The target is an Imm10 family immunity protein from Chitinilyticum.

Target sequence: MPDAFHPIRVDQFHASHDSDEDILTVAFAEGNDPDPENYLILESGEPDELGRCYFEIGDRANSGYDGFAGWSLAGRQIVLHFTAACAQRFTCPGLVLALPDDVEIATVTAALQQALGITAPPLGQHTWPPILP

Starting nanobody (VHH), numbered sequentially along the chain: QVKLEESGGGLVQAGGSLRLSCAASGSTSSIYSIGWFRQAPGKEREFVADIYSSDGSTYYADSVKGRFTIYRDNYKNTVYLQMNSLKPEDTAVYYCNALSGEHLLLYWGQGTQVTVSS

The predicted pose of the binder on its target:
């Protein structure tokens, strides 16, 4: 059996944009601790660069660039699919962001689309991004 | 706002040592960790080492374990990276990074060049 998607219950969500530097930070965390253990940080900067998006997942060492191949919305869950390389690195096909009822889905999806850009586009219903062989 | 200023980079021969410094200023009370990343020519920026404010715990990339030591001063506003037994593969621009704020904001320094010659 392949490994399951890693869940993050989105008890904390933040998106901010520094218009002078053109840097977008998007963060998701489980729990209400100021130093959470289960989190995702995305940082996208310099849109005239290669569209790279920094990611960090639960640990500063679990970081890199352009780790996602796409994402989709299923009900109140956002499924983020790793690239094949990151899926192998983390032994995991991707992340699932579980959005509580008080989180506005449209705000989250807009932030993700802007942060992940064209290298990790939103996927249509029933699209299964590959975990490459 | 947090501002990070790196120093201590330079040219060193293989087997040598350097100490990098990262001085944090501004709204530093919210910093949870300060760490180092590096970017070699033609490669992506990669994690090197990290130290947490809460308990002083440290973490290292496998490629530097046993050779590099991260530590901070008593004021918790300056973090050091002691780099020993340097190899040409350690040649990179080294960036300080702070993870801070109630919303997991990242702050990057400008970078300092480390060049290890054979």
């Amino acid at each position: 059996m392949p490994d399951a998607f890693h869940p993050i219950r989105v008890d904390q969500f933040h998106a901010s944009h520094d218009s002078d530097e053109d840097i977008l930070t998007v963060a998701f965390a489980e729990g209400n601790d100021p130093d959470p253990e289960n989190y995702l940080i995305l940082e996208s900067g310099e849109p005239d660069e290669l569209g790279r998006c920094y990611f960090e997942i639960g640990d500063r060492a679990n970081s890199g660039y352009d780790g996602f191949a796409g994402w989709s919305l299923a009900g109140r869950q956002i499924v983020l699919h790793f690239t094949a390389a990151c899926a192998q690195r983390f032994t995991c096909p991707g992340l699932v962001l579980a959005l509580p009822d008080d989180v506005e889905i449209a705000t989250v999806t807009a932030a993700l689309q802007q942060a992940l850009g064209i290298t990790a586009p939103p996927l249509g219903q029933h699209t299964w991004p590959p975990i490459l062989p | 706002q947090v501002k990070l200023e790196e120093s201590g980079g330079g040219l060193v021969q293989a087997g040598g040592s350097l100490r990098l410094s990262c001085a944090a200023s501004g709204s530093t009370s919210s910093i949870y960790s300060i760490g180092w990343f590096r970017q070699a020519p033609g490669k992506e920026r990669e994690f090197v080492a990290d130290i947490y404010s809460s308990d002083g715990s440290t973490y290292y990339a496998d490629s530097v374990k046993g050779r590099f030591t991260i530590y901070r001063d008593n004021y918790k506003n300056t973090v050091y990276l002691q780099m020993n037994s340097l190899k040409p593969e350690d040649t990179a621009v080294y960036y300080c990074n702070a993870l801070s704020g109630e919303h997991l904001l990242l702050y990057w320094g400008q970078g300092t060049q480390v060049t290890v010659s054979s």

Every structure and binding outcome here comes from computation, not from experiment.

## Round 1: His103Gly

The swap removes the side chain of binder His103, a CDR3 residue that rests against target His14. Carrying His103Gly, the binder is predicted to bind better than the starting design, and it becomes the parent sequence.

Gly103 only grazes target His14 and Ala27, but its neighbours adjust. Binder Leu104 trades target Tyr39 for His14, binder Leu99 reaches target Ile41, and binder Asp50 loses its salt bridge to target Arg60. Glycine may let the loop settle its leucines more favourably.

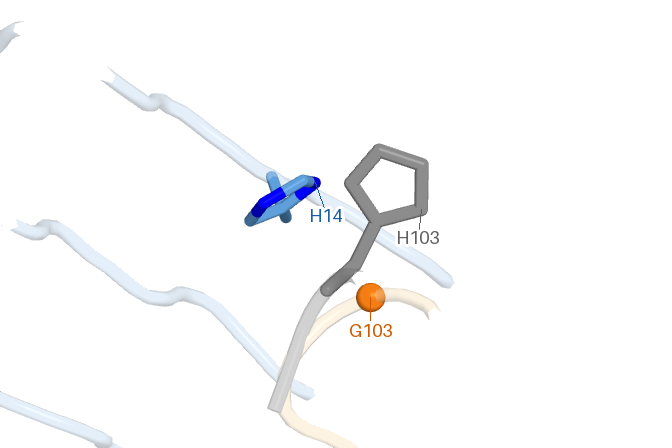
His103Gly beside target His14, with the old side chain in gray, the new residue in orange and the target in blue. In every panel, a dashed line is a polar contact in that particular model; the discussion ignores those that don't recur across predictions.

## Round 2: Ser33Trp + Leu106Phe

Binder Ser33, in CDR1, hydrogen-bonds to target Arg60, while binder Leu106, in CDR3, lies against target Ile41, Glu43 and Tyr54. What Ser33Trp + Leu106Phe produces is much weaker predicted binding, so the parent sequence stays.

The variant has no reliable placement on the target. Both swaps add bulk at existing contacts, so crowding is plausible, but neither can be blamed alone.

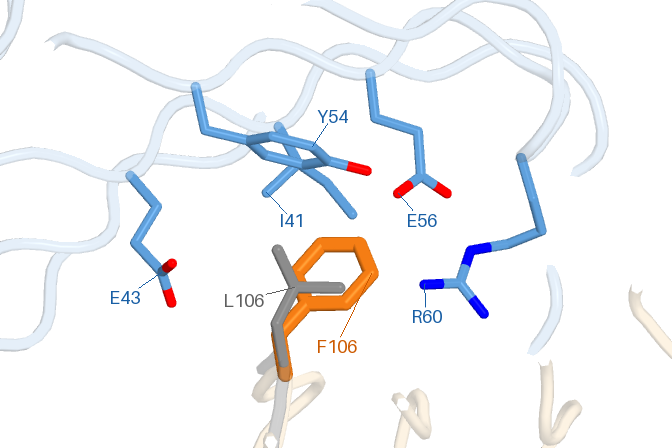
Leu106Phe, with the variant laid onto the earlier design's pose, among target Ile41, Glu43, Tyr54, Glu56 and Arg60.

## Round 3: Glu102Gly

Binder Glu102 sits in CDR3 and makes no lasting contact with the target. With Glu102Gly, the binder is expected to bind far less tightly, and the swap is dropped.

Gly102 brushes target Pro34. Binder Asp50 regains its salt bridge to target Arg60, and binder Leu99 leaves target Ile41. These small shifts do not explain so large a loss. Two consecutive glycines may make the loop too flexible.

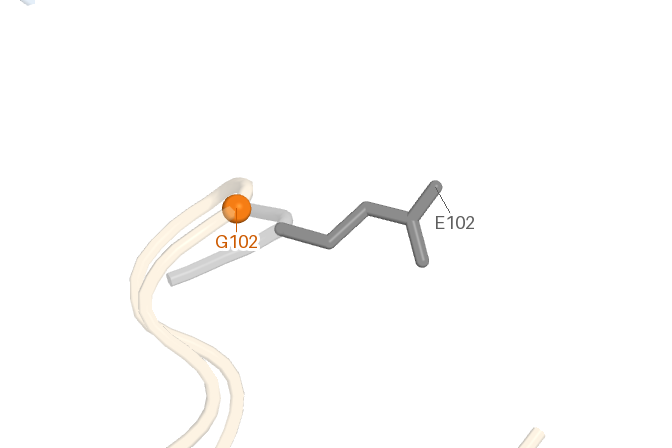
Glu102Gly, with no target residue near enough to be drawn.

## Round 4: Ser33Asn

An amide replaces the small hydroxyl side chain of binder Ser33, which hydrogen-bonds to target Arg60. Ser33Asn yields a binder modelled to grip the target less firmly than the parent sequence, so serine stays.

Asn33 makes only glancing contact with target Asp35 and Arg60. The hydrogen bond is gone, although binder Asp50 recovers its salt bridge to that arginine. The longer side chain probably cannot place its polar atoms suitably in the space available.

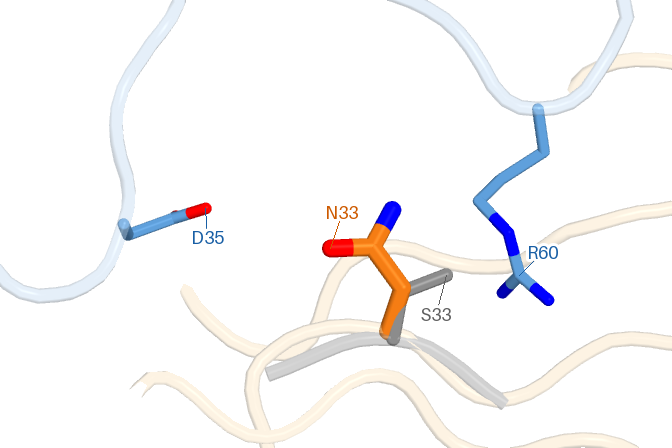
Ser33Asn with target Asp35 and Arg60.

## Round 5: Tyr52Arg + Ser54Arg

Both swaps are in the binder's CDR2, where Tyr52 skims target Arg60 and Ser54 has no consistent partner. The Tyr52Arg + Ser54Arg variant's predicted affinity increases, and both swaps enter the parent sequence.

Arg52 forms a salt bridge with target Asp59. Arg54 pairs with target Asp33 and Asp35 and also lies against the latter. Long, positive side chains likely suit these acidic residues, though the contribution of each swap is unresolved.

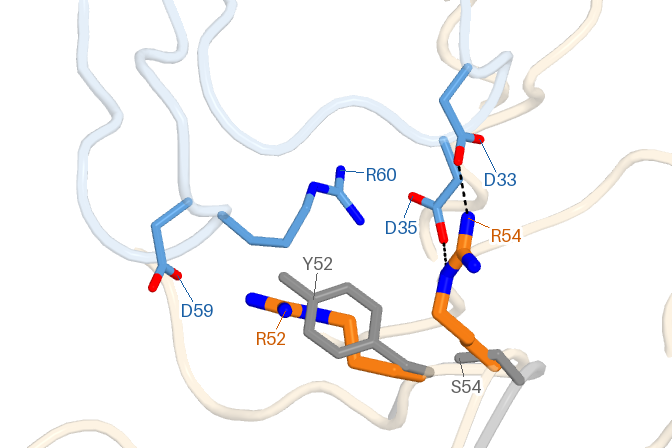
Tyr52Arg + Ser54Arg with target Asp33, Asp35, Asp59 and Arg60.

## Round 6: Ser33Thr

This swap adds a methyl group to binder Ser33, the hydrogen-bond partner of target Arg60, and retains a hydroxyl. Carrying Ser33Thr, the binder is greatly impaired in computed binding relative to the parent sequence, which is kept.

Thr33 hardly reaches the arginine and makes no hydrogen bond to it. Branching close to the backbone may turn the hydroxyl away or crowd nearby residues.

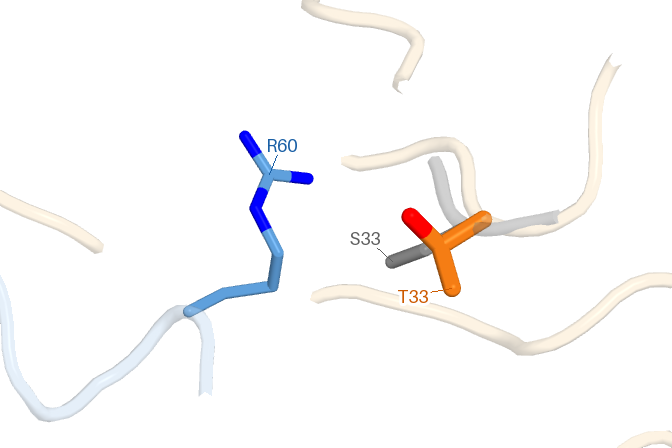
Ser33Thr next to target Arg60.

## Round 7: Leu105Phe

Binder Leu105, in CDR3, leans on Thr25 in a target strand. What Leu105Phe produces in the model is weaker binding, and the swap is set aside.

Phe105 keeps the contact with target Thr25 and adds Ser16, so lost contacts do not account for the result. A rigid aromatic ring may be a poor match for these small polar residues.

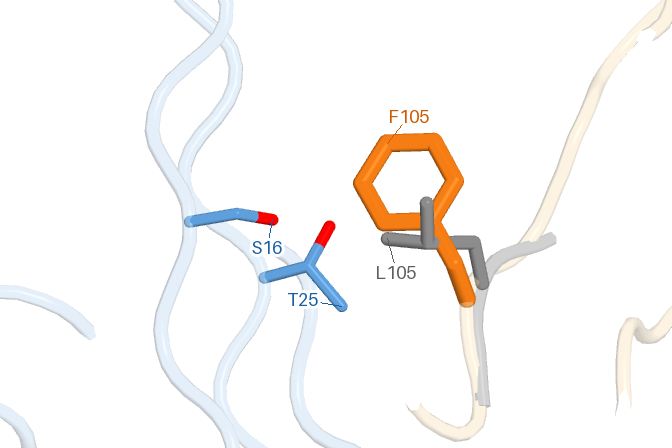
Leu105Phe with target Ser16 and Thr25.

## Round 8: Leu106Tyr

Binder Leu106, nestled against target Ile41, Glu43 and Tyr54, now changes on its own. With Leu106Tyr, the binder is expected to bind much less tightly, so leucine stays.

No dependable bound arrangement emerges, leaving no new contacts to inspect. The site probably lacks room for an aromatic ring. That would also fit round 2, without clearing Ser33Trp of a part in that loss.

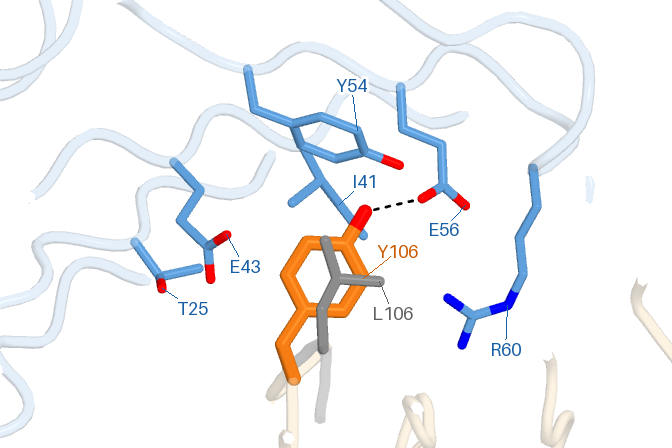
Leu106Tyr among target Thr25, Ile41, Glu43, Tyr54, Glu56 and Arg60.

## Round 9: Leu105His

A polar ring replaces binder Leu105 at its contact with target Thr25. Leu105His yields a binder predicted to hold the target less firmly than the parent sequence, and it is not carried forward.

His105 only just meets target Ser16 and Thr25. It seems to give up leucine's packing without gaining a hydrogen bond, and as with phenylalanine, a flat ring may be the wrong shape here.

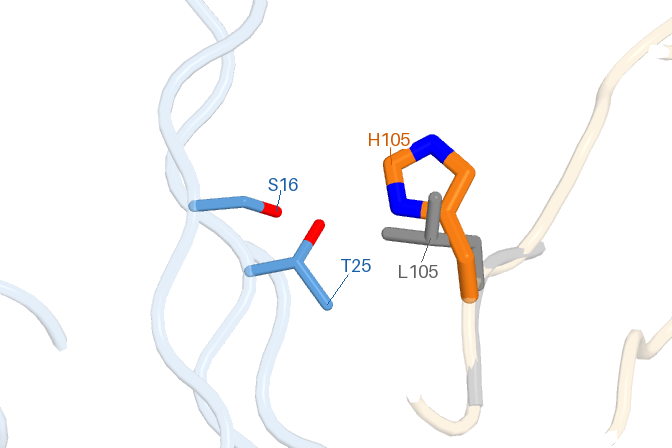
Leu105His with target Ser16 and Thr25.

## Round 10: Asn97Gln

Binder Asn97, at the base of CDR3, hydrogen-bonds to target Arg60, and the swap lengthens it by one carbon. The Asn97Gln variant's computed affinity decreases, leaving the parent sequence as it is.

Gln97 hydrogen-bonds to target Tyr54 and Arg60, adding a backbone hydrogen bond and packing with the arginine. Binder Arg54 gains a salt bridge to target Glu37, but binder Leu99 loses contact with target Arg60. The longer amide may disturb nonpolar packing that is worth more than the added polar contacts.

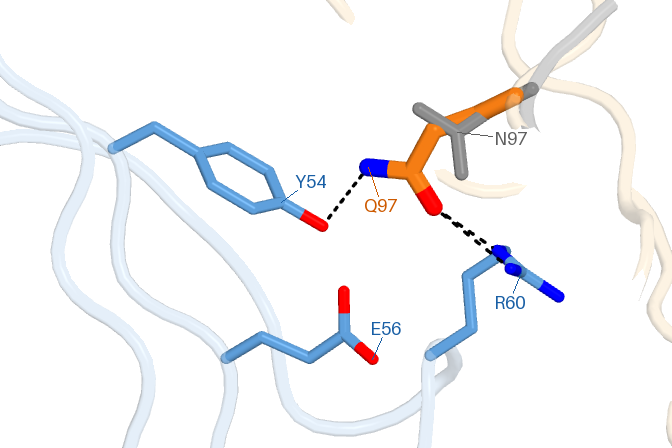
Asn97Gln with target Tyr54, Glu56 and Arg60.

## Round 11: Tyr32Ile

Binder Tyr32, in CDR1, lies along Pro34 and Asp35 of a target loop. Carrying Tyr32Ile, the binder is improved in predicted binding, and the swap joins the parent sequence.

Ile32 keeps only the contact with target Asp35, and binder Phe37 comes away from target Arg60. The contacts do not explain the gain. Possibly a smaller side chain fits more easily beside the loop that binder Arg54 also engages.

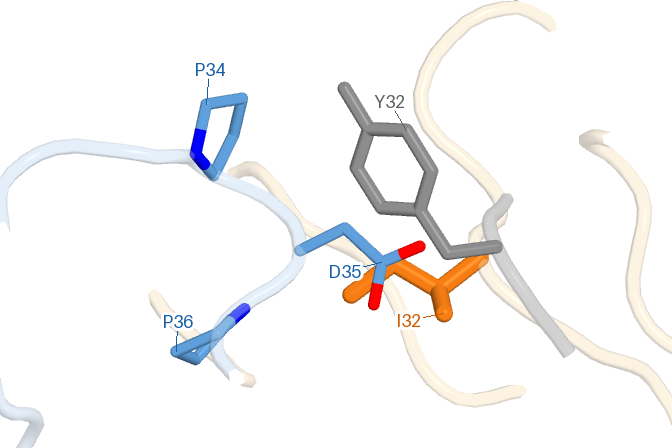
Tyr32Ile beside target Pro34, Asp35 and Pro36.

## Round 12: Ser33Ala + Leu105Gln

In the parent sequence, Ser33 hydrogen-bonds to target Arg60 and Leu105 rests on target Thr25. What Ser33Ala + Leu105Gln produces is essentially unaltered predicted binding, and neither swap is adopted.

Ala33 loses the hydrogen bond and only grazes the arginine. Gln105 stays against target Thr25 and hydrogen-bonds to both it and Ser16. A gain from the flexible amide may offset a loss at position 33, or both swaps may be nearly neutral.

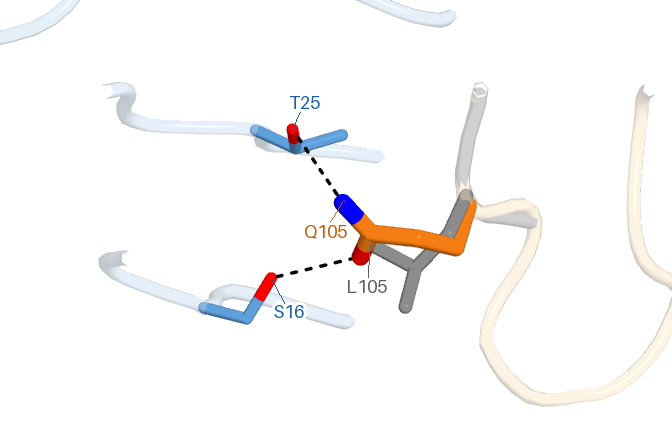
Leu105Gln with target Ser16 and Thr25.

## Round 13: Gly35His

Binder Gly35, at the end of CDR1, makes faint contact with target Arg60. With Gly35His, the binder is expected to bind far less tightly, so glycine is retained.

The model cannot place this variant with confidence. A histidine here probably fills space that the target's arginine needs.

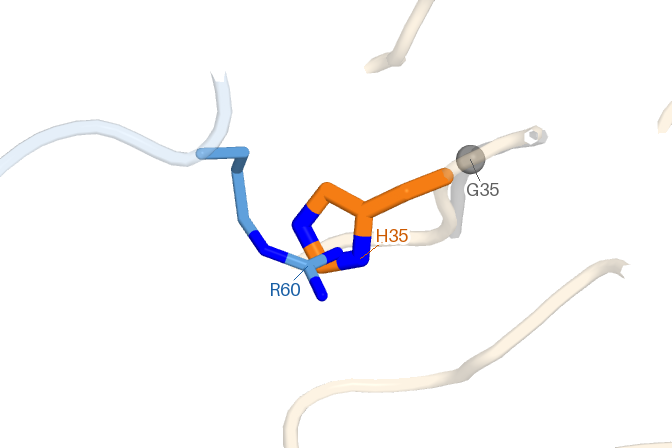
Gly35His near target Arg60, with the variant laid onto the earlier design's pose.

## Round 14: Gly103Tyr

This swap puts a ring back at binder position 103, where glycine lightly touches target His14 and Ala27. Gly103Tyr yields a binder modelled to grip about as firmly as the parent sequence, which keeps its glycine.

Tyr103 settles against target His14 while binder Leu104 loses that contact, apparently an even exchange. Since a large residue is tolerated, the gain in round 1 is unlikely to come simply from removing bulk.

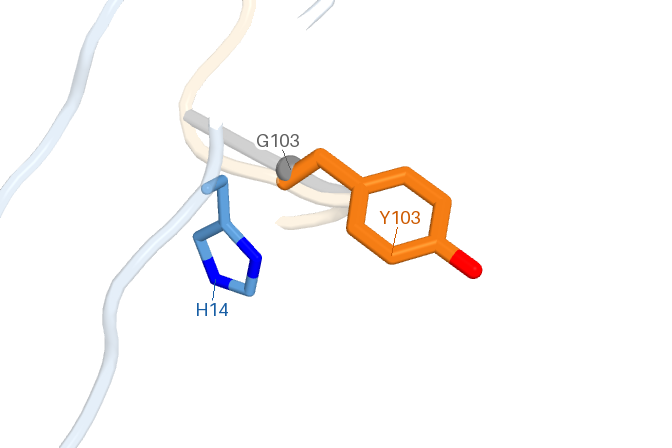
Gly103Tyr beside target His14.

## Round 15: Leu99Asp + Gly103Gln

In the binder's CDR3, Leu99 lies against target Arg60 and Gly103 skims target His14 and Ala27. The Leu99Asp + Gly103Gln variant's predicted affinity falls sharply, and both swaps are discarded.

Asp99 still touches target Arg60 but brings its negative charge close to target Glu56. Gln103 rests on target His14, and binder Asn97 gains a backbone hydrogen bond to target Arg60. Charge repulsion and the loss of a nonpolar side chain at 99 are the likelier causes, given that position 103 accepts tyrosine, but neither swap is tested alone.

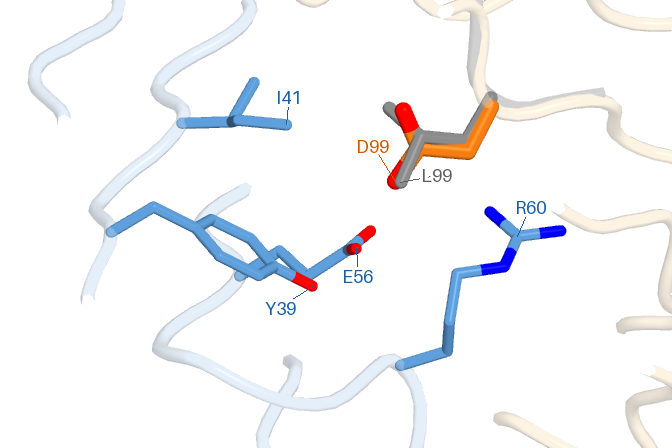
Leu99Asp with target Tyr39, Ile41, Glu56 and Arg60.

## The resulting design

The best design carries Tyr32Ile + Tyr52Arg + Ser54Arg + His103Gly. It is predicted to bind far better than the starting nanobody, and its interface is modelled with confidence.

Final sequence: QVKLEESGGGLVQAGGSLRLSCAASGSTSSIISIGWFRQAPGKEREFVADIRSRDGSTYYADSVKGRFTIYRDNYKNTVYLQMNSLKPEDTAVYYCNALSGEGLLLYWGQGTQVTVSS

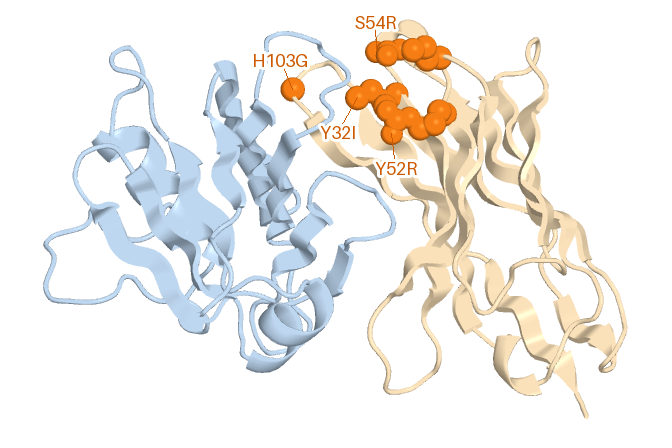
The whole final complex, with the target in pale blue, the binder in pale orange and the side chains that differ from the start as orange spheres.

## What this target wants

The predictions favour a close fit around target Arg60. In the final binder, Ser33 and Asn97 hydrogen-bond to it, Asp50 again forms a salt bridge with it, and Phe47 and Leu99 pack against it. The preferred residues are small and unbranched at 33, glycine at 35, the shorter amide at 97 and probably nonpolar at 99, where an acid would face target Glu56.

The target's acidic loop favours positive charge in CDR2, tested here as a pair of arginines. Binder Arg54 pairs with target Asp33 and Asp35, while binder Arg52, first modelled with target Asp59, ends up with Asp35 too. Against the same loop, binder position 32 does better with isoleucine than tyrosine.

Across the target's strands, the models favour the CDR3 leucines. Binder Leu104 covers target His14, Ala27 and Ile41 as well as the loop residue Pro36, and binder Leu106 covers target Ile41, Glu43 and Tyr54. Binder position 105 suits leucine, or possibly glutamine, while 103 accepts glycine or tyrosine. The framework adds contacts that no swap tests: binder Phe37 and Trp108 meet target Tyr54, Trp108 also hydrogen-bonds to target Glu43, and binder Glu44 and Arg45 meet target Tyr65.

The predictions argue against added bulk around target Arg60, rings at binder positions 105 and 106, and glycine at 102 next to Gly103. Extra contacts alone are a poor guide, since Leu105Phe and Asn97Gln both add some and still lower predicted binding.